# Mutating a minibinder against the chemotaxis protein CheW

The target was the purine-binding chemotaxis protein CheW from a Planctomycetota bacterium, possibly a single domain of it.

Target sequence: MSIVDRPSSTSPATTPTNQGVRKHRDANEHKFLSFCLGTETYGVEILKVREIIGLLAITPLPQTPPYVRGVMNLRGRIIPVIDLRLRFALPAVEATKETCVIVLESTDSEGEQTVMGAVVDSVREVQDIPPSAIEPPPEFGCEIPLGYIQGMGKVKDKVILLLEIAEVVGSRERQQIAQAAAAAASSRAAA

Starting minibinder, 63 residues: PPPGYPSEAELERRLNLVIEYPRLLGESNLEGMNDFRFPLYSPDFDRKFDRRMRRLMRRRAQQ

Co-folded model of the target and the binder:
């Protein structure tokens, strides 16, 4: 018998890419939260989603890249906020009643966890996209750096661009945000 | 995983609650999701969600 699905999953018994997810449940490891930027639909693994909130006041940070909107205070924790349209070089738009922030947590290759907010046009729904429905990123469409894309999920008649969130919020962004946050903290203490 | 972390199935259930219920009541993402602004990984999620739903329903009943 050639397949299947024992809980350990016969597919890569040595799951080389399993970064901190050890749920022992293959059936649930392919659920994504879909959201929109413009006319395209994107997805992020739900296990990386901590909170979804509406667009709140964001305190701008000086000396950060344009796609860093600033920080927000979530129950005493200062969370950086990234504008995904600008991160992906899409046109900026005015916020609407549908604009929201997805609070995400990821772990880098050194085991350090980071938490950030991502501004999106709207949130859609949780989608089950099994690995068999995920295709490699297209060779032709290079509008978004392919390193940010885990794959293309085909669901019904729709294509969902599945983000590799650890690559979208990389060490460069973390360093710049940490430096700006430290500067903001020093300014407050000097007052 | 640390205690209190939900399974993926439970996280999906919680996400569906905070995304779909405000929409069923005609709320925008901005208004509806801000009523449910708390961690999806909260160990007392259902109690917090129920409290926020009651607050929302009372506010709508006064309109």
């Amino acid at each position: 018998m050639s397949i299947v699905d024992r809980p350990s999953s016969t597919s890569p018994a040595t799951t080389p890419t399993n970064q901190g997810v050890r749920k022992h449940r293959d059936a649930n490891e392919h659920k994504f939260l879909s959201f929109c930027l413009g006319t395209e639909t994107y997805g992020v693994e739900i296990l990386k989603v901590r909170e979804i909130i509406g667009l709140l006041a964001i305190t701008p940070l000086p000396q950060t890249p344009p796609y860093v909107r600033g920080v927000m205070n979530l129950r005493g924790r200062i969370i950086p906020v990234i504008d995904l349209r600008l991160r992906f070089a899409l046109p900026a738009v005015e916020a609407t009643k549908e604009t929201c922030v997805i609070v995400l947590e990821s772990t880098d290759s050194e085991g350090e966890q980071t938490v950030m907010g991502a501004v999106v046009d709207s949130v859609r729904e949780v989608q089950d996209i099994p690995p068999s429905a995920i295709e490699p990123p297209p060779e032709f469409g290079c509008e978004i750096p392919l390193g940010y894309i885990q794959g293309m999920g085909k669901v019904k008649d729709k294509v969902i661009l599945l983000l590799e969130i650890a690559e979208v919020v990389g060490s460069r962004e973390r360093q710049q945000i940490a430096q700006a946050a430290a500067a903001a903290a020093s300014s407050r203490a000097a007052a | 995983p640390p205690p209190g972390y939900p399974s993926e199935a439970e996280l999906e259930r919680r996400l569906n609650l905070v995304i779909e219920y405000p929409r069923l009541l005609g709320e925008s993402n901005l208004e509806g999701m801000n009523d449910f602004r708390f961690p999806l990984y909260s160990p007392d999620f259902d109690r917090k969600f129920d409290r926020r739903m009651r607050r929302l329903m009372r506010r709508r009943a006064q309109q």

The site combined a hydrophobic patch, including target I46, L47, I52, I53, V123 and V126, with the charged target residues K31, R50, E51, R75, K97 and E98. The binder's first helix lay across the patch. The loop after it reached target K97, and a short binder strand ran beside target E51. All structures and binding outcomes here came from prediction, and none was measured.

## Round 1: L15I

With L15I, in the binder's first helix, predicted binding improved over the starting design. Leucine had touched target I46, I52 and V126, and isoleucine kept I46 and V126. Binder I19 also left target I52, while binder R23 and F38 lost hydrogen bonds to target R124 and E51. These losses did not explain the gain. L15I was carried forward in the baseline, the best design so far.

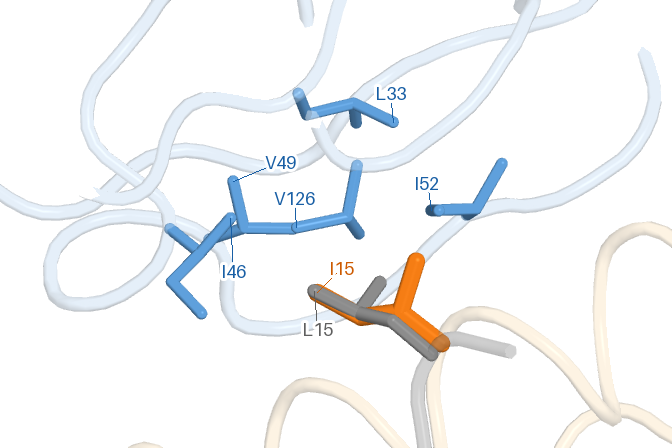
L15I beside target I46, I52 and V126, with the old side chain in gray, the new one in orange and target residues in blue. Each close-up shows one of several predicted models, with close polar atoms joined by dashes; the text follows the consensus of the predictions, so the two can differ.

## Round 2: M33W

The binder with M33W was predicted to underperform the baseline. The loop methionine had rested against target I52, I53 and C100, whereas tryptophan met G54 and C100. Binder S28 and N29 also lost contacts with target K97 and E98. The rigid ring probably could not follow the flexible methionine into the hydrophobic patch, and M33 stayed.

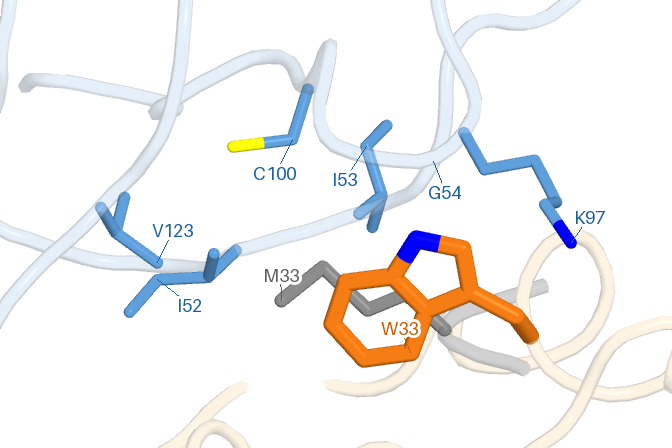
M33W with target I52, I53, G54 and C100.

## Round 3: E12P

Computationally, the binder carrying E12P bound far less favorably than the baseline. The helical glutamate had formed a salt bridge with target K31 and touched V126. Proline sat against target N28, K31 and I46 with no charge to offer, and binder E8 lost its packing against target K31 and I46. Proline also lacks the amide hydrogen a helix uses, so both distortion and the missing salt bridge may have contributed.

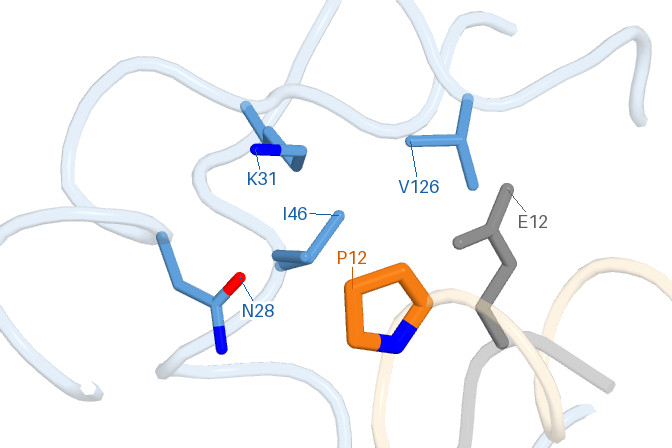
E12P with target N28, K31, I46 and V126.

## Round 4: I19W

As a result of I19W, predicted affinity decreased sharply from the baseline. The helical isoleucine had contacted target V123. Tryptophan kept that contact and added target I52 and C100, and binder I15 also reached I52. The added contacts did not account for the decline, although fitting so large a ring may have strained the interface.

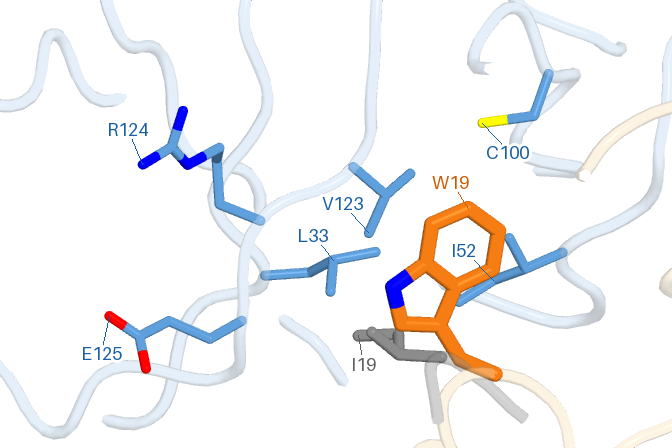
I19W with target I52, C100 and V123.

## Round 5: E8D

For the E8D variant, modelled affinity fell far below the baseline. Glutamate at this helix position had lain against target K31, I46 and L47, but with aspartate the binder could not be placed reliably. Since the charge was unchanged, the cause may have been aspartate's shorter reach or its weaker tendency to form helices.

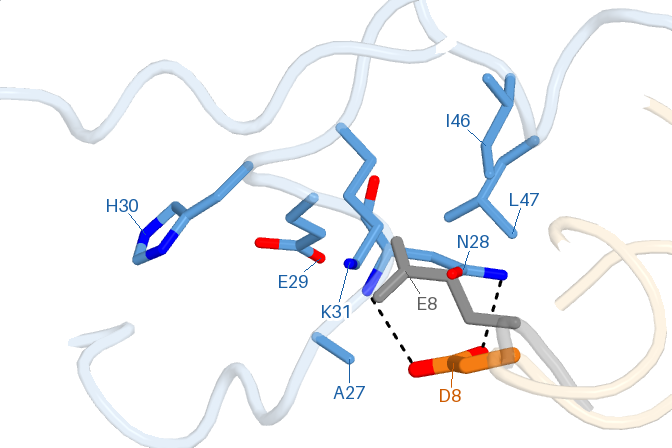
E8D with target E29, K31, I46 and L47.

## Round 6: L40Q

The L40Q mutation hurt predicted binding badly. Leucine, in the loop just after the binder's strand, had nestled against target V49, R50 and E51. Glutamine preserved the backbone hydrogen bond with R50 and bonded to the backbone of E51, but its packing was confined to E51. Binder Y41 also lost its hydrogen bond to target L47. A new polar bond was apparently a poor exchange for nonpolar contact around V49.

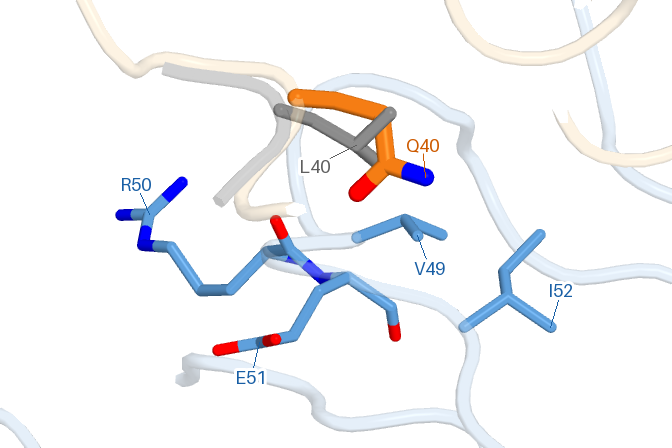
L40Q with target V49, R50, E51 and I52.

## Round 7: L40D

With L40D, computed binding deteriorated greatly versus the baseline. Leucine had covered target V49, R50 and E51, whereas the variant gave no dependable bound arrangement from which to read contacts. A short, charged side chain would plausibly cover V49 poorly and might be repelled by E51. The binder kept L40.

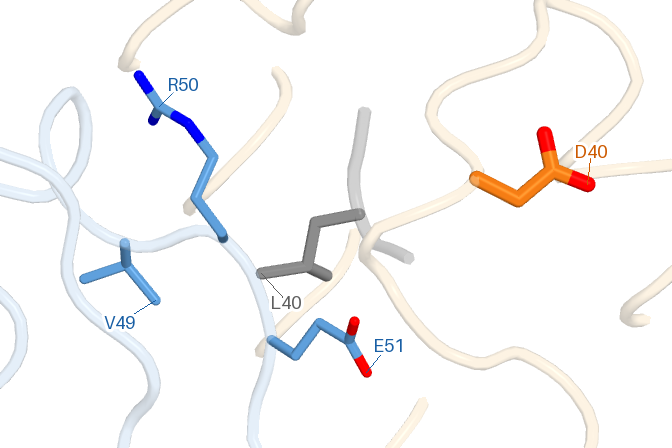
The L40D variant laid onto the earlier design's pose, with target V49, R50 and E51.

## Round 8: R37W

The binder with R37W fell far short of the baseline in predicted binding. Arginine in the binder's strand had leaned on target I53, while tryptophan lay against target R75 instead. Binder M33 also lost target I52 and C100, and binder N29 lost a hydrogen bond to target E98. Arginine's slender chain can serve as a hydrophobic contact, and replacing it with a broad ring seemed to unsettle the preceding loop.

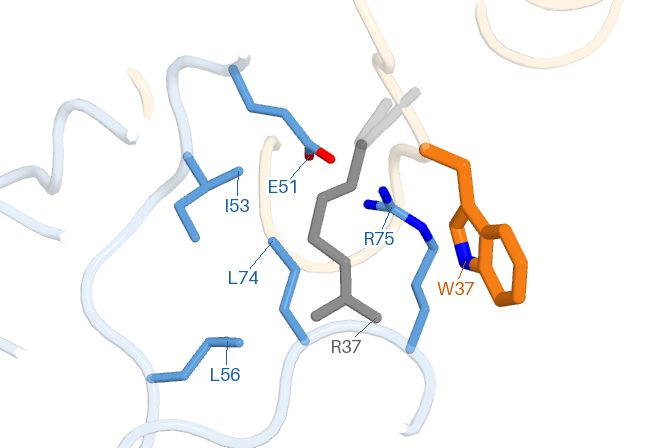
R37W with target E51, I53 and R75.

## Round 9: P39D

Computationally, the binder carrying P39D bound more favorably than the baseline. Proline in the binder's strand had touched target E51 and R75. Aspartate stayed against E51 and formed a salt bridge with R75, which probably outweighed the nearby like charge. Removing proline may also have suited the strand.

The loop contacts changed too. Binder D35 gained target L56 and binder F36 gained target I52 and I53, while binder S28 and N29 lost contacts at target K97 and E98. P39D joined L15I in the baseline.

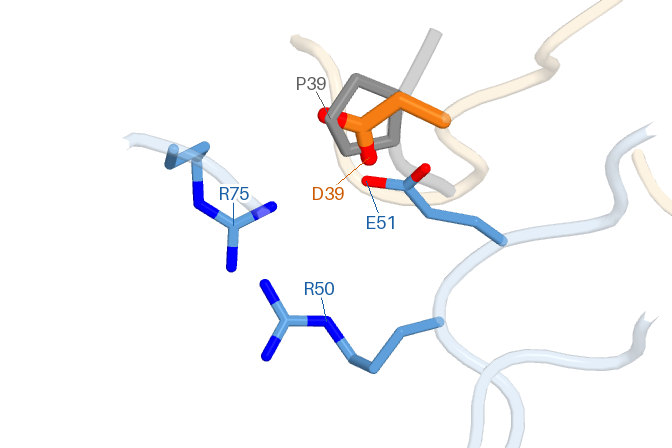
P39D with target R50, E51 and R75.

## Round 10: D35G

As a result of D35G, computed affinity decreased from the new baseline. The loop aspartate had rested on target L56, but glycine made no lasting contact. Binder V18 lost target I52, and binder F36 lost both I52 and I53. Glycine's flexibility may have loosened the loop that positioned the neighboring phenylalanine.

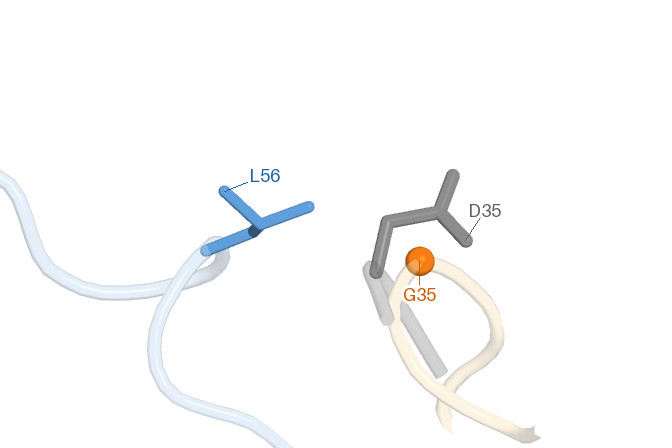
D35G with target L56.

## Round 11: L25E

For the L25E variant, predicted affinity declined. The helical leucine had only grazed target K97, and glutamate formed no persistent contact despite its opposite charge. Contacts gained elsewhere, from binder I19 to target R124 and E125 and from binder N34 to the target L55 backbone, left the decline unexplained. Placing an acid near a lysine had not been enough to make a salt bridge.

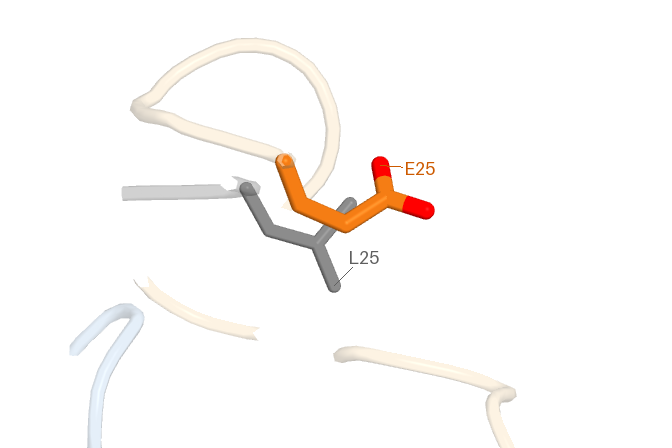
L25E, with no target residue close enough to be drawn.

## Round 12: E8K

The E8K mutation severely hurt modelled binding. In this baseline, glutamate had touched target K31, I46 and L47 and hydrogen-bonded to the K31 backbone, despite sitting near the like-charged target E29. Lysine kept only L47 of these partners and turned to target N28, forming no salt bridge with E29. Together with E8D, this suggested that the position needed glutamate's particular combination of length and acidic tip.

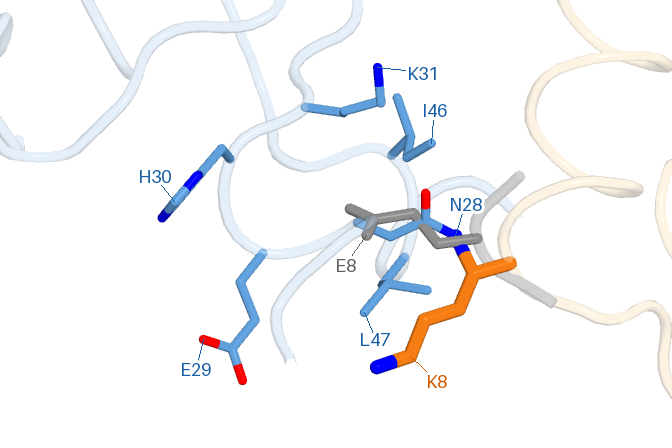
E8K with target N28, E29, K31, I46 and L47.

## Round 13: N16M

With N16M, predicted binding deteriorated versus the baseline. The helical asparagine had made only glancing contact with target V126, and methionine settled against it. Binder I19 gained target R124, and binder L30 gained target K97. The contacts offered no clear reason for the loss, but extra nonpolar contact with V126 was evidently insufficient on its own.

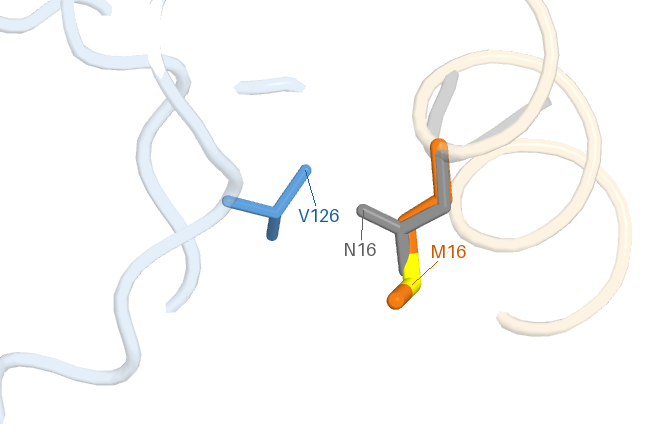
N16M with target V126.

## Round 14: V18F

The binder with V18F was predicted to underperform the baseline by a wide margin. The helical valine had touched target I52, and phenylalanine reached both I52 and V123. Binder F38 also came against I52. As with I19W, a larger ring gave more contact and a poorer result, perhaps because there was little spare room between the helix and the target.

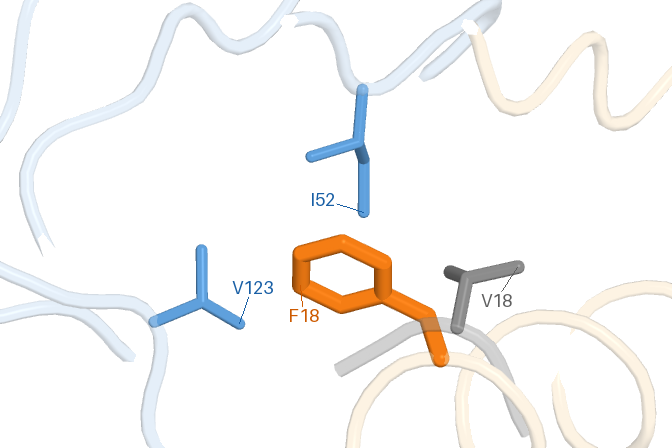
V18F with target I52 and V123.

## Round 15: F36I

Computationally, the binder carrying F36I bound much less favorably than the baseline. The loop phenylalanine had spread over target I52, I53 and G54. Isoleucine retained the backbone hydrogen bond with G54 but none of the packing. This pointed to the side chain as the important part, with a short, branched group unable to cover the same surface.

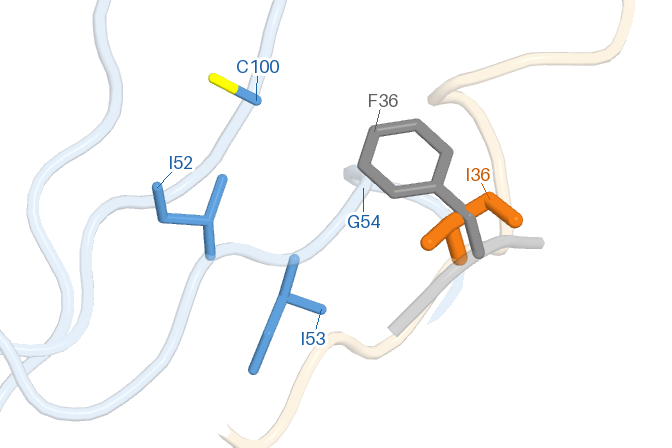
F36I with target I52, I53, G54 and C100.

## Round 16: L40Y

As a result of L40Y, modelled affinity decreased. Tyrosine kept leucine's contacts with target R50 and E51, but traded V49 for I52, whose backbone it also hydrogen-bonded. The binder shifted, with its V18 and F36 leaving target I52 and its D35 leaving target L56. The penalty was milder than for glutamine or aspartate, possibly because the ring still supplied nonpolar surface, though those were tried on an earlier baseline.

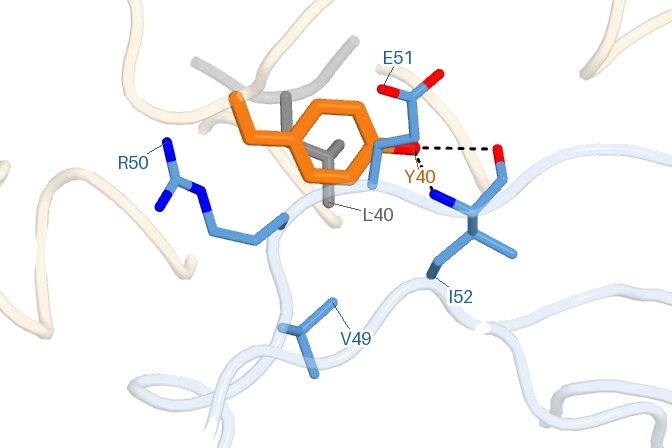
L40Y with target V49, R50, E51 and I52.

## Round 17: N16R

For the N16R variant, predicted affinity improved over the baseline. Where asparagine had merely brushed target V126, arginine lay against it and hydrogen-bonded to its backbone, despite the nearby positive charge of target K31. Binder I15, I19 and L25 gained target V49, E125 and K97, respectively, while binder E8 lost target I46 and binder Y41 lost its bond to target L47.

Methionine had also reached V126 without benefit, so arginine's hydrogen-bonding tip was the likely difference. N16R entered the baseline.

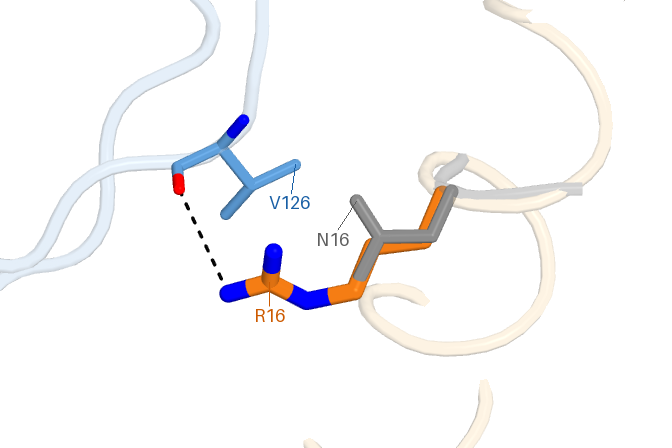
N16R with target V126.

## Round 18: F36Y

The F36Y mutation greatly hurt predicted binding. Tyrosine kept the contact with target I53 and the backbone bond with G54, but lost phenylalanine's packing against I52 and G54. Binder I15 and L25 also let go of target V49 and K97. The added hydroxyl may have been hard to fit or bury in this nonpolar spot, and F36 stayed.

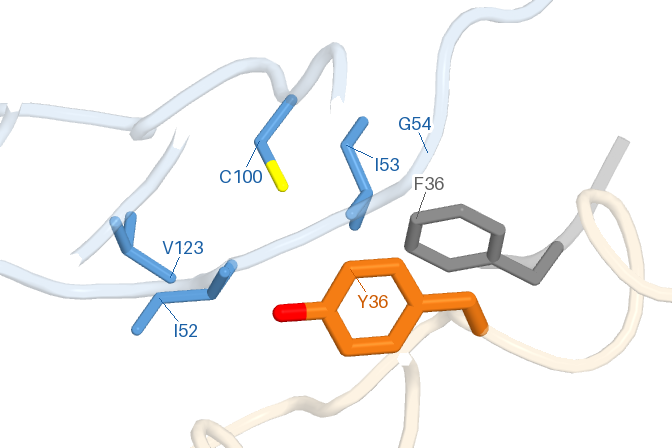
F36Y with target I52, I53, G54, C100 and V123.

## The final design and what the target wants

The best design carried L15I, P39D and N16R. It had a confidently modelled interface and was predicted to bind far better than the start.

Final sequence: PPPGYPSEAELERRIRLVIEYPRLLGESNLEGMNDFRFDLYSPDFDRKFDRRMRRLMRRRAQQ

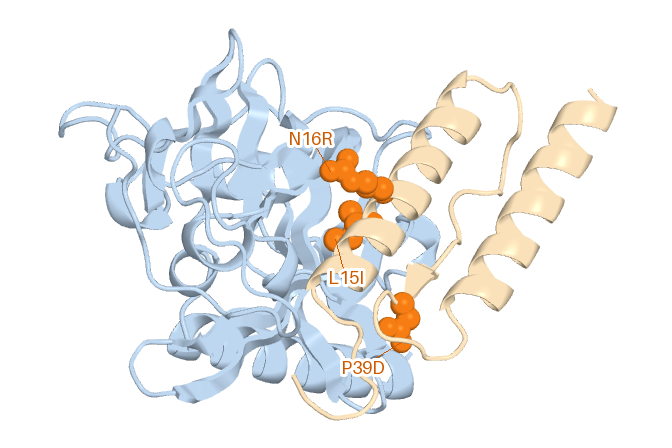
The whole final complex, with the target in pale blue, the binder in pale orange and the side chains changed by L15I, P39D and N16R as orange spheres.

The predictions favored closely fitted hydrophobic side chains at the center of the interface. In the binder's helix, these were I15 against target I46, V49 and V126, V18 against target I52, and I19 against target V123. Beyond the helix, they favored binder F36 over target I52 to G54 and binder L40 beside target V49. Binder M33, D35, R37 and L25 each fared better than the single replacement tried.

Around that center, the predictions favored charged side chains that reached a definite partner: binder E12 with target K31, binder D39 with target R75, and binder R16 with the target V126 backbone. A nearby like charge was tolerable for the last two. Glutamate was also preferred at binder position 8, although it touched only target L47 in the final model.

The changes to avoid, by these predictions, were larger aromatic rings at binder positions 18, 19, 33, 37 and 40, polar groups at 36 and 40, isoleucine at 36, proline at 12 and glycine at 35. Added contact alone was a poor guide, and the fit of each side chain to its partner appeared to matter more.